A protein surface that mixes carboxylates with aromatic and aliphatic side chains poses a problem of desolvation: a binder must cover the nonpolar groups without burying charges that have no partner. The largely helical site considered here, on a glutaredoxin from Finegoldia, was such a surface, and the binder was a nanobody. All structures and binding effects described were computed, and none was measured.

The target sequence was: MFEINVYTTNDDPLYDKTIKCIKDVLGEEDFNTYVRVLNIAKNEVSKEFLLENKINCVPVVRCNNYLVVGYDPEKIEKYINKGFDEYMQSKK

The starting nanobody was: DVQLVESGGGLVQPGGSLRLSCAASESTFSTLIMAWYRQGPGEQRELVAVINHRGRAAYADSVKGRFTISRDNAKNMVYLLMSNLRPEDTAVYYCNRLDLDPWGQGTQVTVSS

In silico complex, binder last:
Amino acid sequence: MFEINVYTTNDDPLYDKTIKCIKDVLGEEDFNTYVRVLNIAKNEVSKEFLLENKINCVPVVRCNNYLVVGYDPEKIEKYINKGFDEYMQSKK
Amino acid sequence: DVQLVESGGGLVQPGGSLRLSCAASESTFSTLIMAWYRQGPGEQRELVAVINHRGRAAYADSVKGRFTISRDNAKNMVYLLMSNLRPEDTAVYYCNRLDLDPWGQGTQVTVSS
């Protein structure tokens, strides 16, 4: 299933900007459908994913195999589009 | 909930063209990623084309260059223009939101000499 993951915490000061950026790329209803917000303080699997990739800060936006570390609206749009194109080429 | 109805299928000779239509009902259609899928005899349903709310499209390699997905947000319509059709394009074609249930009845496309 196509999905986008946002890794964050309760006090991530960049969270609201990051969410707004993703909503501009997807639209509101598709944001609600495909975006999962993962609080790494409450989700050990999500925290381990960041540690394995040597990422020590939030937010992180993941689309398929692409990661945006920190708030970078140009990369967020680019990597959502690239992850979408890569997903399209998969056999699922 | 979005209700989707596919139409425009039929029998066509190899090399021919068809345009499929997908009518969306009382929804926020203009904000949705929309997709065309197909399922050939004895095959799994496969993603053929997708279009985002801004009109950016992507295609399966098997149809790239021959098929064009488009949308008309004023009419709540998604289209699939199929050109240079081949026998292997024979399938039931479905339109849907990306990776979501449920599925409509689809529209049959048969490419045969």

Residues were numbered sequentially along each chain, without an antibody numbering scheme. Each mutant was built on, and compared with, the best design so far, termed the template.

The binder was first changed by L32W and I33V in CDR1, where Leu32 had rested against target Glu29, and Ile33 had contacted target Asp30 and hydrogen-bonded to it through the backbone. What followed was a predicted impairment of binding. No reliable pose emerged, and the added bulk at one position could not be separated from the lost methyl group at the other.

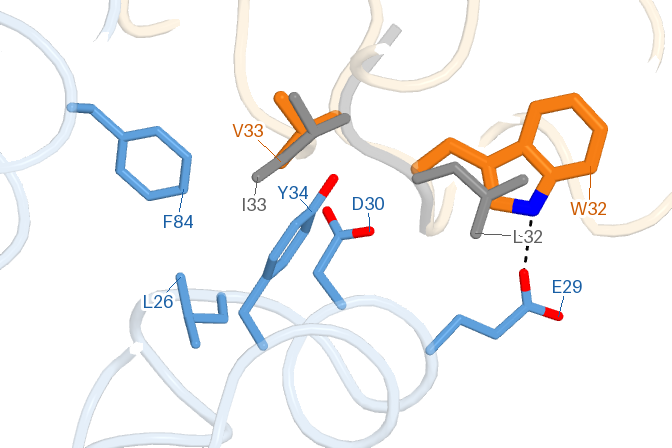
The L32W and I33V edits beside target Leu26, Glu29, Asp30, Tyr34 and Phe84, with old side chains gray, new ones orange and target residues blue. Each close-up shows one of several predicted models, with close polar atoms joined by dashes; only those that persist from model to model count as bonds in the text.

R56Y replaced a CDR2 arginine that lay against target Asn81 and formed a salt bridge with target Asp85. In the model, it appeared to leave the binder better at binding. Tyr56 covered both residues and hydrogen-bonded to Asp85, suggesting that a ring with a hydroxyl suited this helix face better than a flexible cation. This mutant became the template.

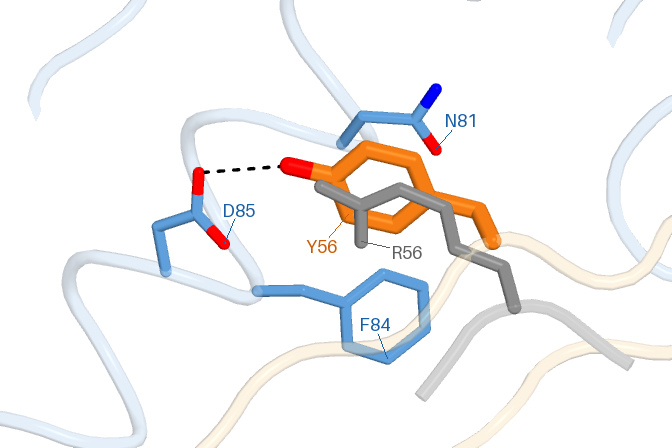
The R56Y edit with target Asn81, Phe84 and Asp85.

H53K and A58S were made together in CDR2. His53 had touched target Val25 and Leu26, hydrogen-bonding to the Val25 backbone, while Ala58 had touched target Phe84 and Asp85. Introduced into the template, the pair produced a predicted gain in binding. Lys53 bonded to the backbone of target Asp24 and extended to Gly27, and Ser58 hydrogen-bonded to Asp85. Either new donor could have been responsible, and both were carried forward.

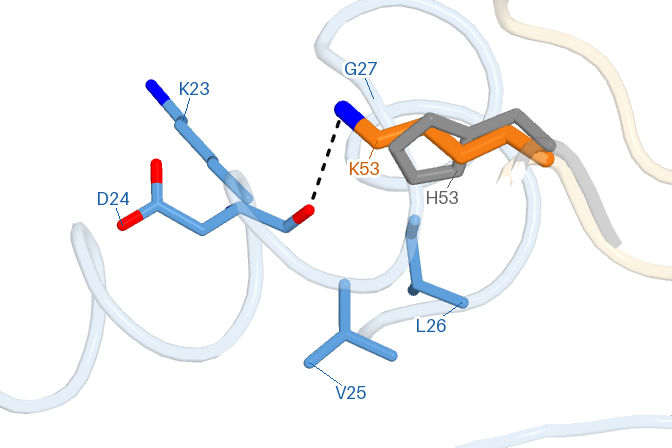
The H53K edit with target residues Lys23 to Gly27.

L32V shortened the leucine next to target Glu29, and S58D replaced the serine bonded to target Asp85. Together they likely made the nanobody a much looser binder, according to the prediction. The complex could not be modelled with confidence. Repulsion between binder Asp58 and target Asp85 was a plausible cause, although neither edit was tested alone.

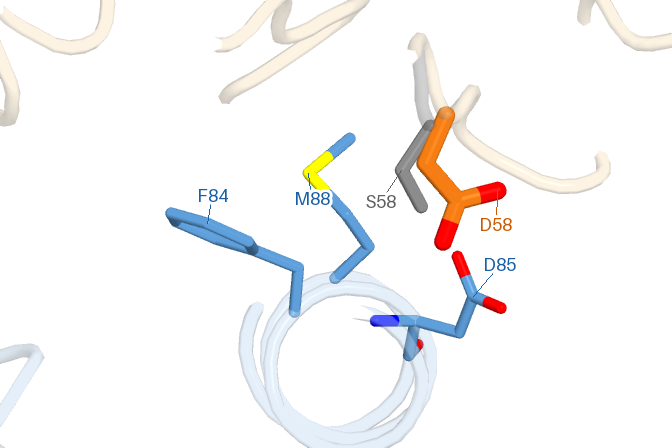
The S58D edit, laid onto the earlier design's pose, with target Phe84, Asp85 and Met88.

A57T enlarged a CDR2 alanine that only grazed target Asp85. Engineered into the template, it roughly preserved predicted binding. The threonine remained equally peripheral, and binder Lys53 lost contact with target Val25 and Gly27 without evident cost. The edit was not retained.

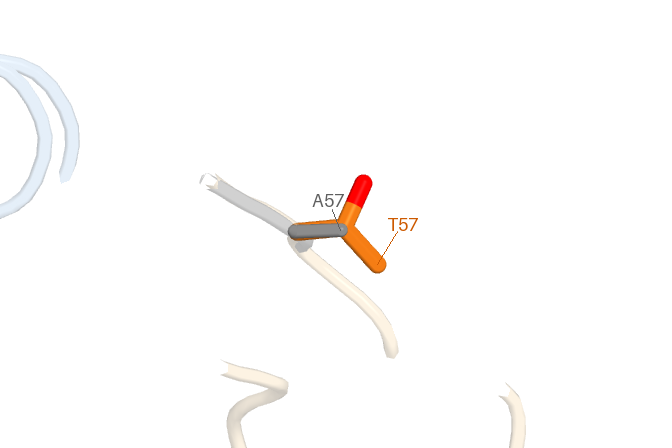
The A57T edit, with no target residue near enough to be drawn.

L98A truncated a CDR3 leucine that lay against target Phe2 and Phe84 and whose backbone hydrogen-bonded to target Tyr34. The mutant was predicted to bind far less avidly than the template. It had no dependable pose, probably because a methyl group could not fill the space among these aromatic rings.

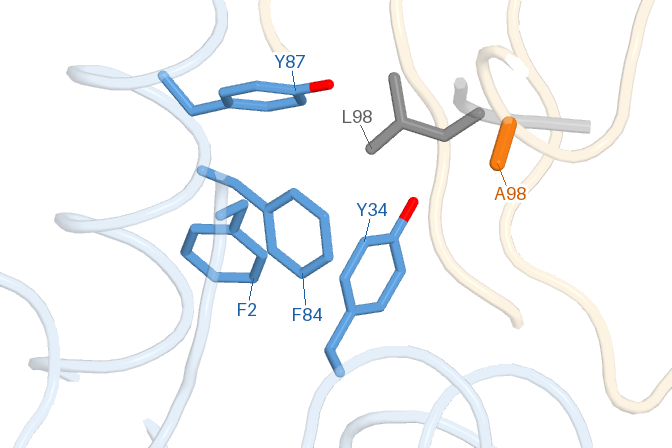
The L98A edit with target Phe2, Tyr34, Phe84 and Tyr87.

The binder was then changed by I33K, at a residue that now touched target Tyr34 and Phe84 as well as Asp30. A severe impairment of predicted binding followed, and no credible pose was found. Despite the nearby carboxylate, the aromatic surroundings may have made a charged amine too costly to bury.

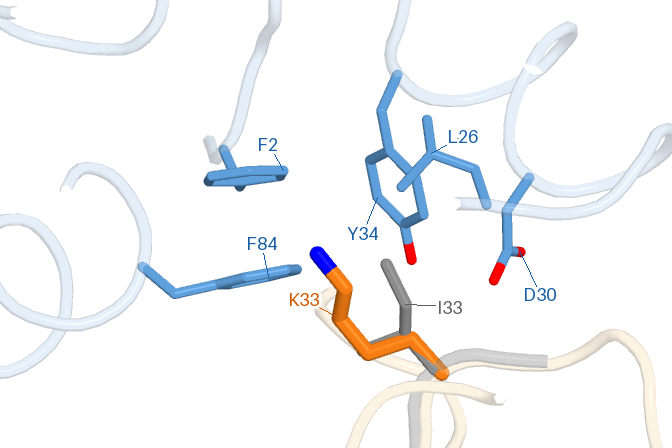
The I33K edit, laid onto the earlier design's pose, with target Phe2, Leu26, Asp30, Tyr34 and Phe84.

K53L removed the lysine that bonded to the backbone of target Asp24 and ran along Val25 to Gly27. In the model, it appeared to leave the binder much worse at binding, with its placement uncertain. Leucine cannot donate a side-chain hydrogen bond, which may have mattered beside the backbone carbonyls of this acidic stretch.

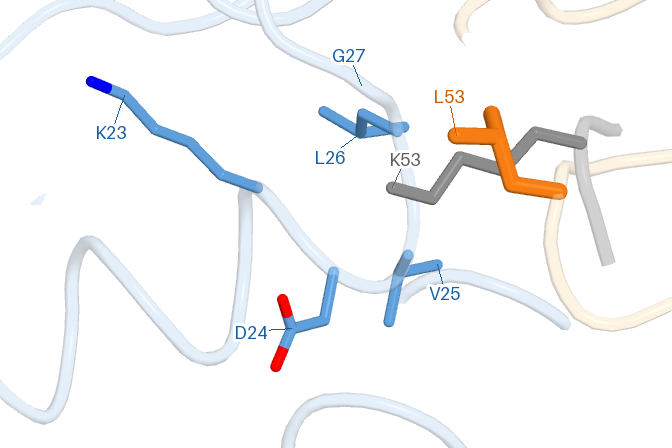
The K53L edit with target residues Lys23 to Gly27.

D99L replaced a CDR3 aspartate that touched target Met1 and Tyr87 and hydrogen-bonded to Tyr87 and the backbone of Phe2. Introduced into the template, it produced a large predicted loss in binding. Leu99 settled against target Tyr34 and Tyr87, but binder Leu98 left target Phe2, and binder Glu26 came close to the like charge of target Glu29. In this setting, the new packing apparently failed to repay the lost hydrogen bonds and shifted contacts.

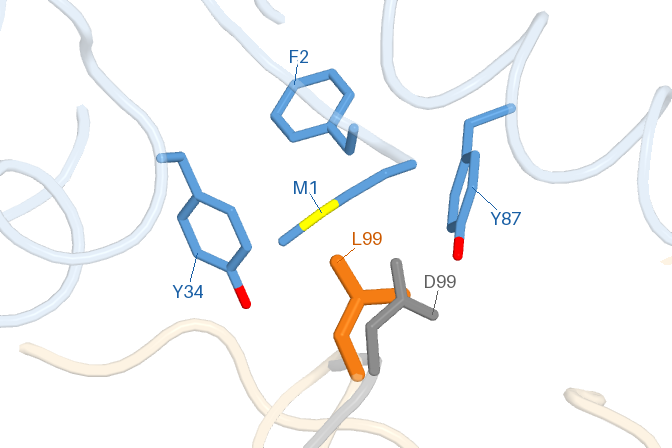
The D99L edit with target Met1, Phe2, Tyr34 and Tyr87.

N52L altered a CDR2 asparagine that scarcely reached target Asn81. It likely made the nanobody a tighter binder in the model. Leu52 met target Phe84, while binder Leu98 gained contact with target Tyr87 and binder Asp99 bonded to target Tyr34. Exchanging an underused amide for hydrocarbon beside an aromatic ring probably outweighed the contacts shed by binder Ile33 and Lys53. The mutant became the template.

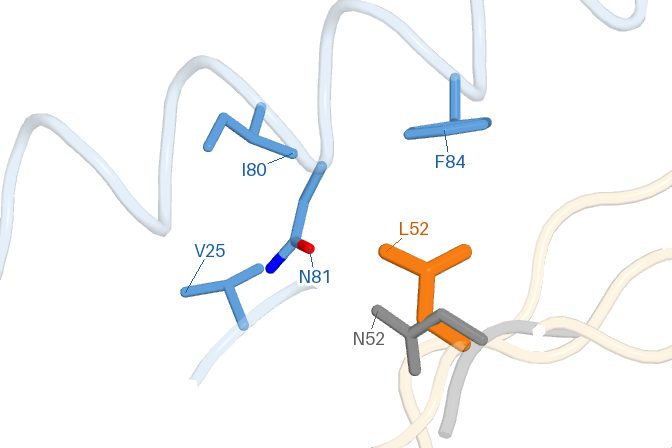
The N52L edit with target Val25, Ile80, Asn81 and Phe84.

L52V shortened this leucine on target Phe84. Engineered into the template, it loosened predicted binding. Val52 still touched the ring and other binder residues gained contacts, although binder Asp99 lost its bond to target Tyr34. The contacts did not clearly explain the result; the shorter, β-branched side chain may have fitted less well.

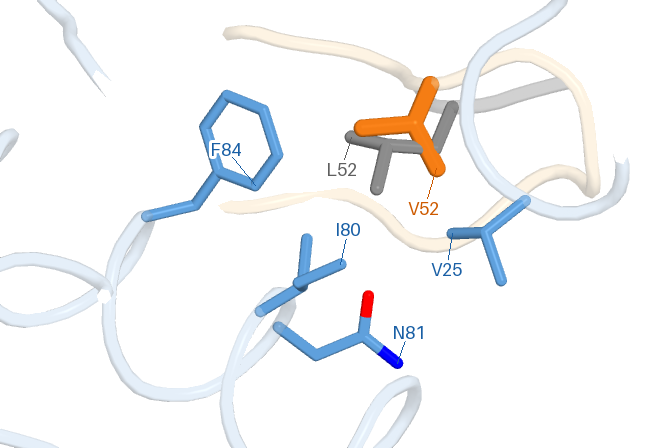
The L52V edit with target Val25, Ile80, Asn81 and Phe84.

L52A cut the same leucine back further and was paired with R97T, which removed a CDR3 salt bridge to target Asp30. The mutant was expected to bind far less avidly than the template. Ala52 still touched target Phe84, but Thr97 made no lasting contact, and binder Leu98 and Asp99 lost their respective holds on target Phe84 and Tyr87. Both edits may have contributed.

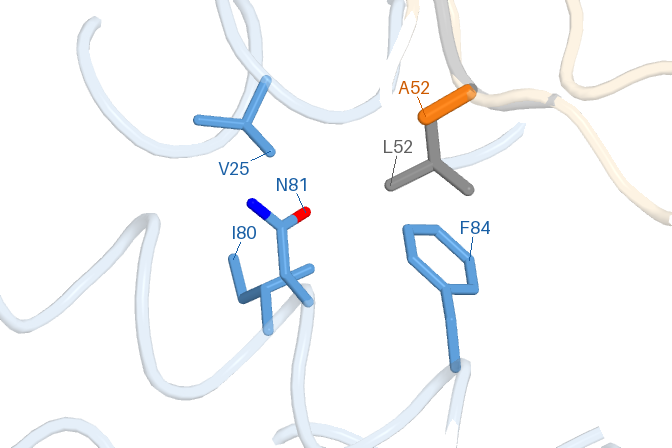
The L52A edit with target Val25, Ile80, Asn81 and Phe84.

The binder was next changed by R97N alone, again at the arginine paired with target Asp30. What followed was a predicted impairment. Asn97 found no stable partner, binder Leu98 moved from target Phe84 and Tyr87 to Tyr34, and binder Asp99 approached the like charge of Asp30. The arginine therefore seemed both to offset that charge and to position the loop.

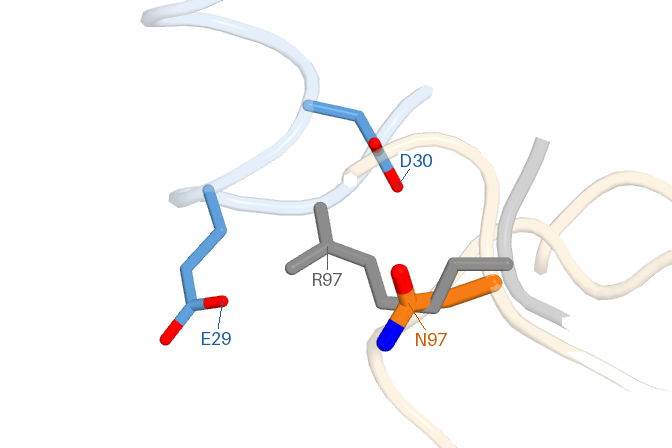
The R97N edit with target Glu29 and Asp30.

K53R exchanged the lysine that touched target Leu26 and bonded to the backbone of target Asp24. In the model, it appeared to leave binding no better or worse. Arg53 kept both interactions and added target Val25, so either long, cationic donor seemed adequate. The template retained lysine.

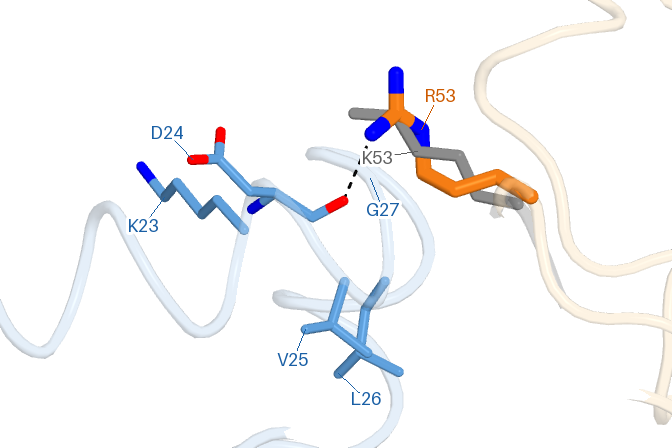
The K53R edit with target residues Lys23 to Gly27.

T31E altered a CDR1 threonine at the fringe of target Leu26, Gly27 and Asp30. Introduced into the template, it produced no net change in predicted binding and was set aside. Glu31 stayed equally marginal, presumably leaving its charge solvated.

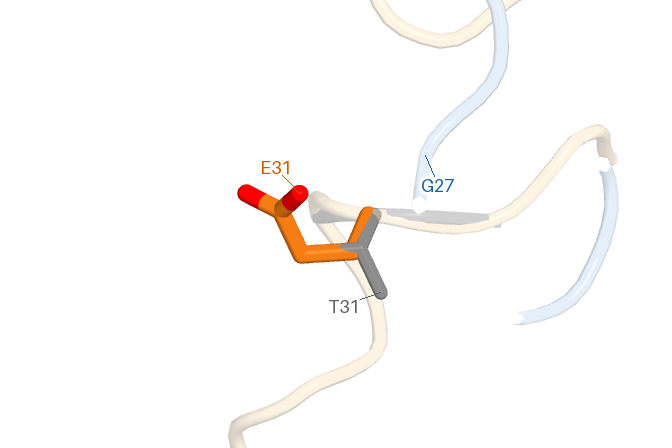
The T31E edit with target Gly27.

L98F enlarged the leucine that lay against target Phe84 and Tyr87. It likely made the binder neither tighter nor looser in the model, and the template was unchanged. Phe98 added packing and a backbone hydrogen bond with target Tyr34, but binder Asp99 lost its bond to Tyr34 and its packing against Tyr87. These changes may have cancelled.

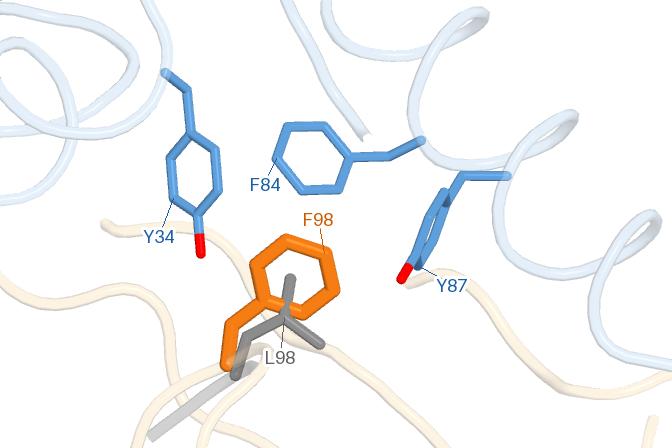
The L98F edit with target Tyr34, Phe84 and Tyr87.

T31E, L98F, D99L and L100Q were then combined. In the template, Thr31 was peripheral, Leu98 touched target Phe84 and Tyr87, Asp99 hydrogen-bonded to target Tyr34 and Tyr87, and Leu100 had no persistent contact. Engineered together, the edits tightened predicted binding, and all were kept. Phe98 contacted target Phe2, Tyr34, Phe84 and Tyr87, Leu99 lay on Tyr87, and Gln100 hydrogen-bonded to Tyr34, while Glu31 stayed marginal. Binder Arg97 also regained a salt bridge with target Glu29. No single edit could be credited, but Leu99, so costly in an earlier template, was accommodated here, perhaps because its new neighbours restored contact with Phe2 and supplied a polar partner for Tyr34.

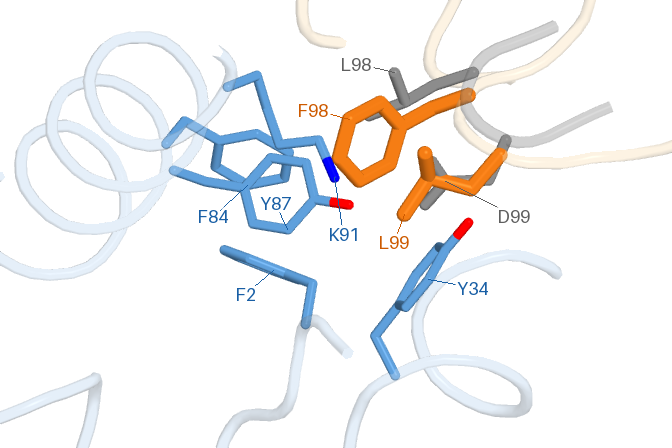
The L98F and D99L edits with target Phe2, Tyr34, Phe84, Tyr87 and Lys91.

This mutant was the best design overall, with a confidently modelled interface and far better predicted binding than the starting nanobody. It carried T31E, N52L, H53K, R56Y, A58S, L98F, D99L and L100Q.

Its sequence was: DVQLVESGGGLVQPGGSLRLSCAASESTFSELIMAWYRQGPGEQRELVAVILKRGYASYADSVKGRFTISRDNAKNMVYLLMSNLRPEDTAVYYCNRFLQDPWGQGTQVTVSS

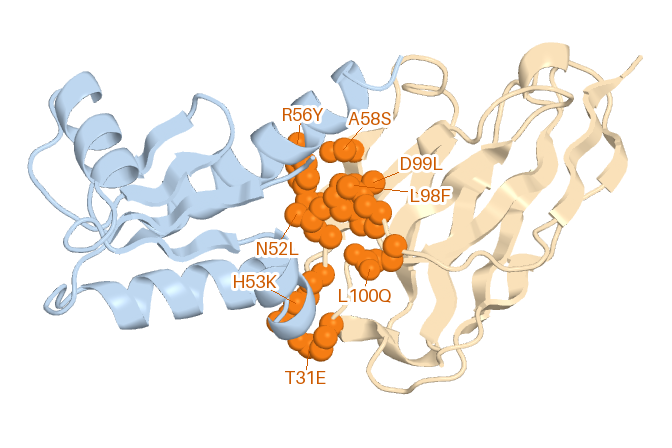
The whole final complex, with the target pale blue, the binder pale orange and side chains that differ from the start as orange spheres.

Taken together, the predictions favored hydrophobic cover for the target's aromatic residues Phe2, Tyr34, Phe84 and Tyr87. In the binder, this meant isoleucine at position 33, leucine at 52 and leucine or phenylalanine at 98, supported by Leu47 and Val50 against target Met88. Around that core, they favored cations and hydrogen-bond donors: binder Arg97 for target Glu29 and Asp30, lysine or arginine at 53 near target Asp24, and Tyr56 and Ser58 for target Asp85. Binder Arg54, never varied, paired with target Glu77, while positions 31 and 57 tolerated the substitutions tried. The predictions disfavored smaller side chains at 52 or 98, lysine at 33, leucine at 53, loss of Arg97 and, less certainly, an acid at 58. Leucine at 99 was favored only in combination, alongside Phe98 and Gln100.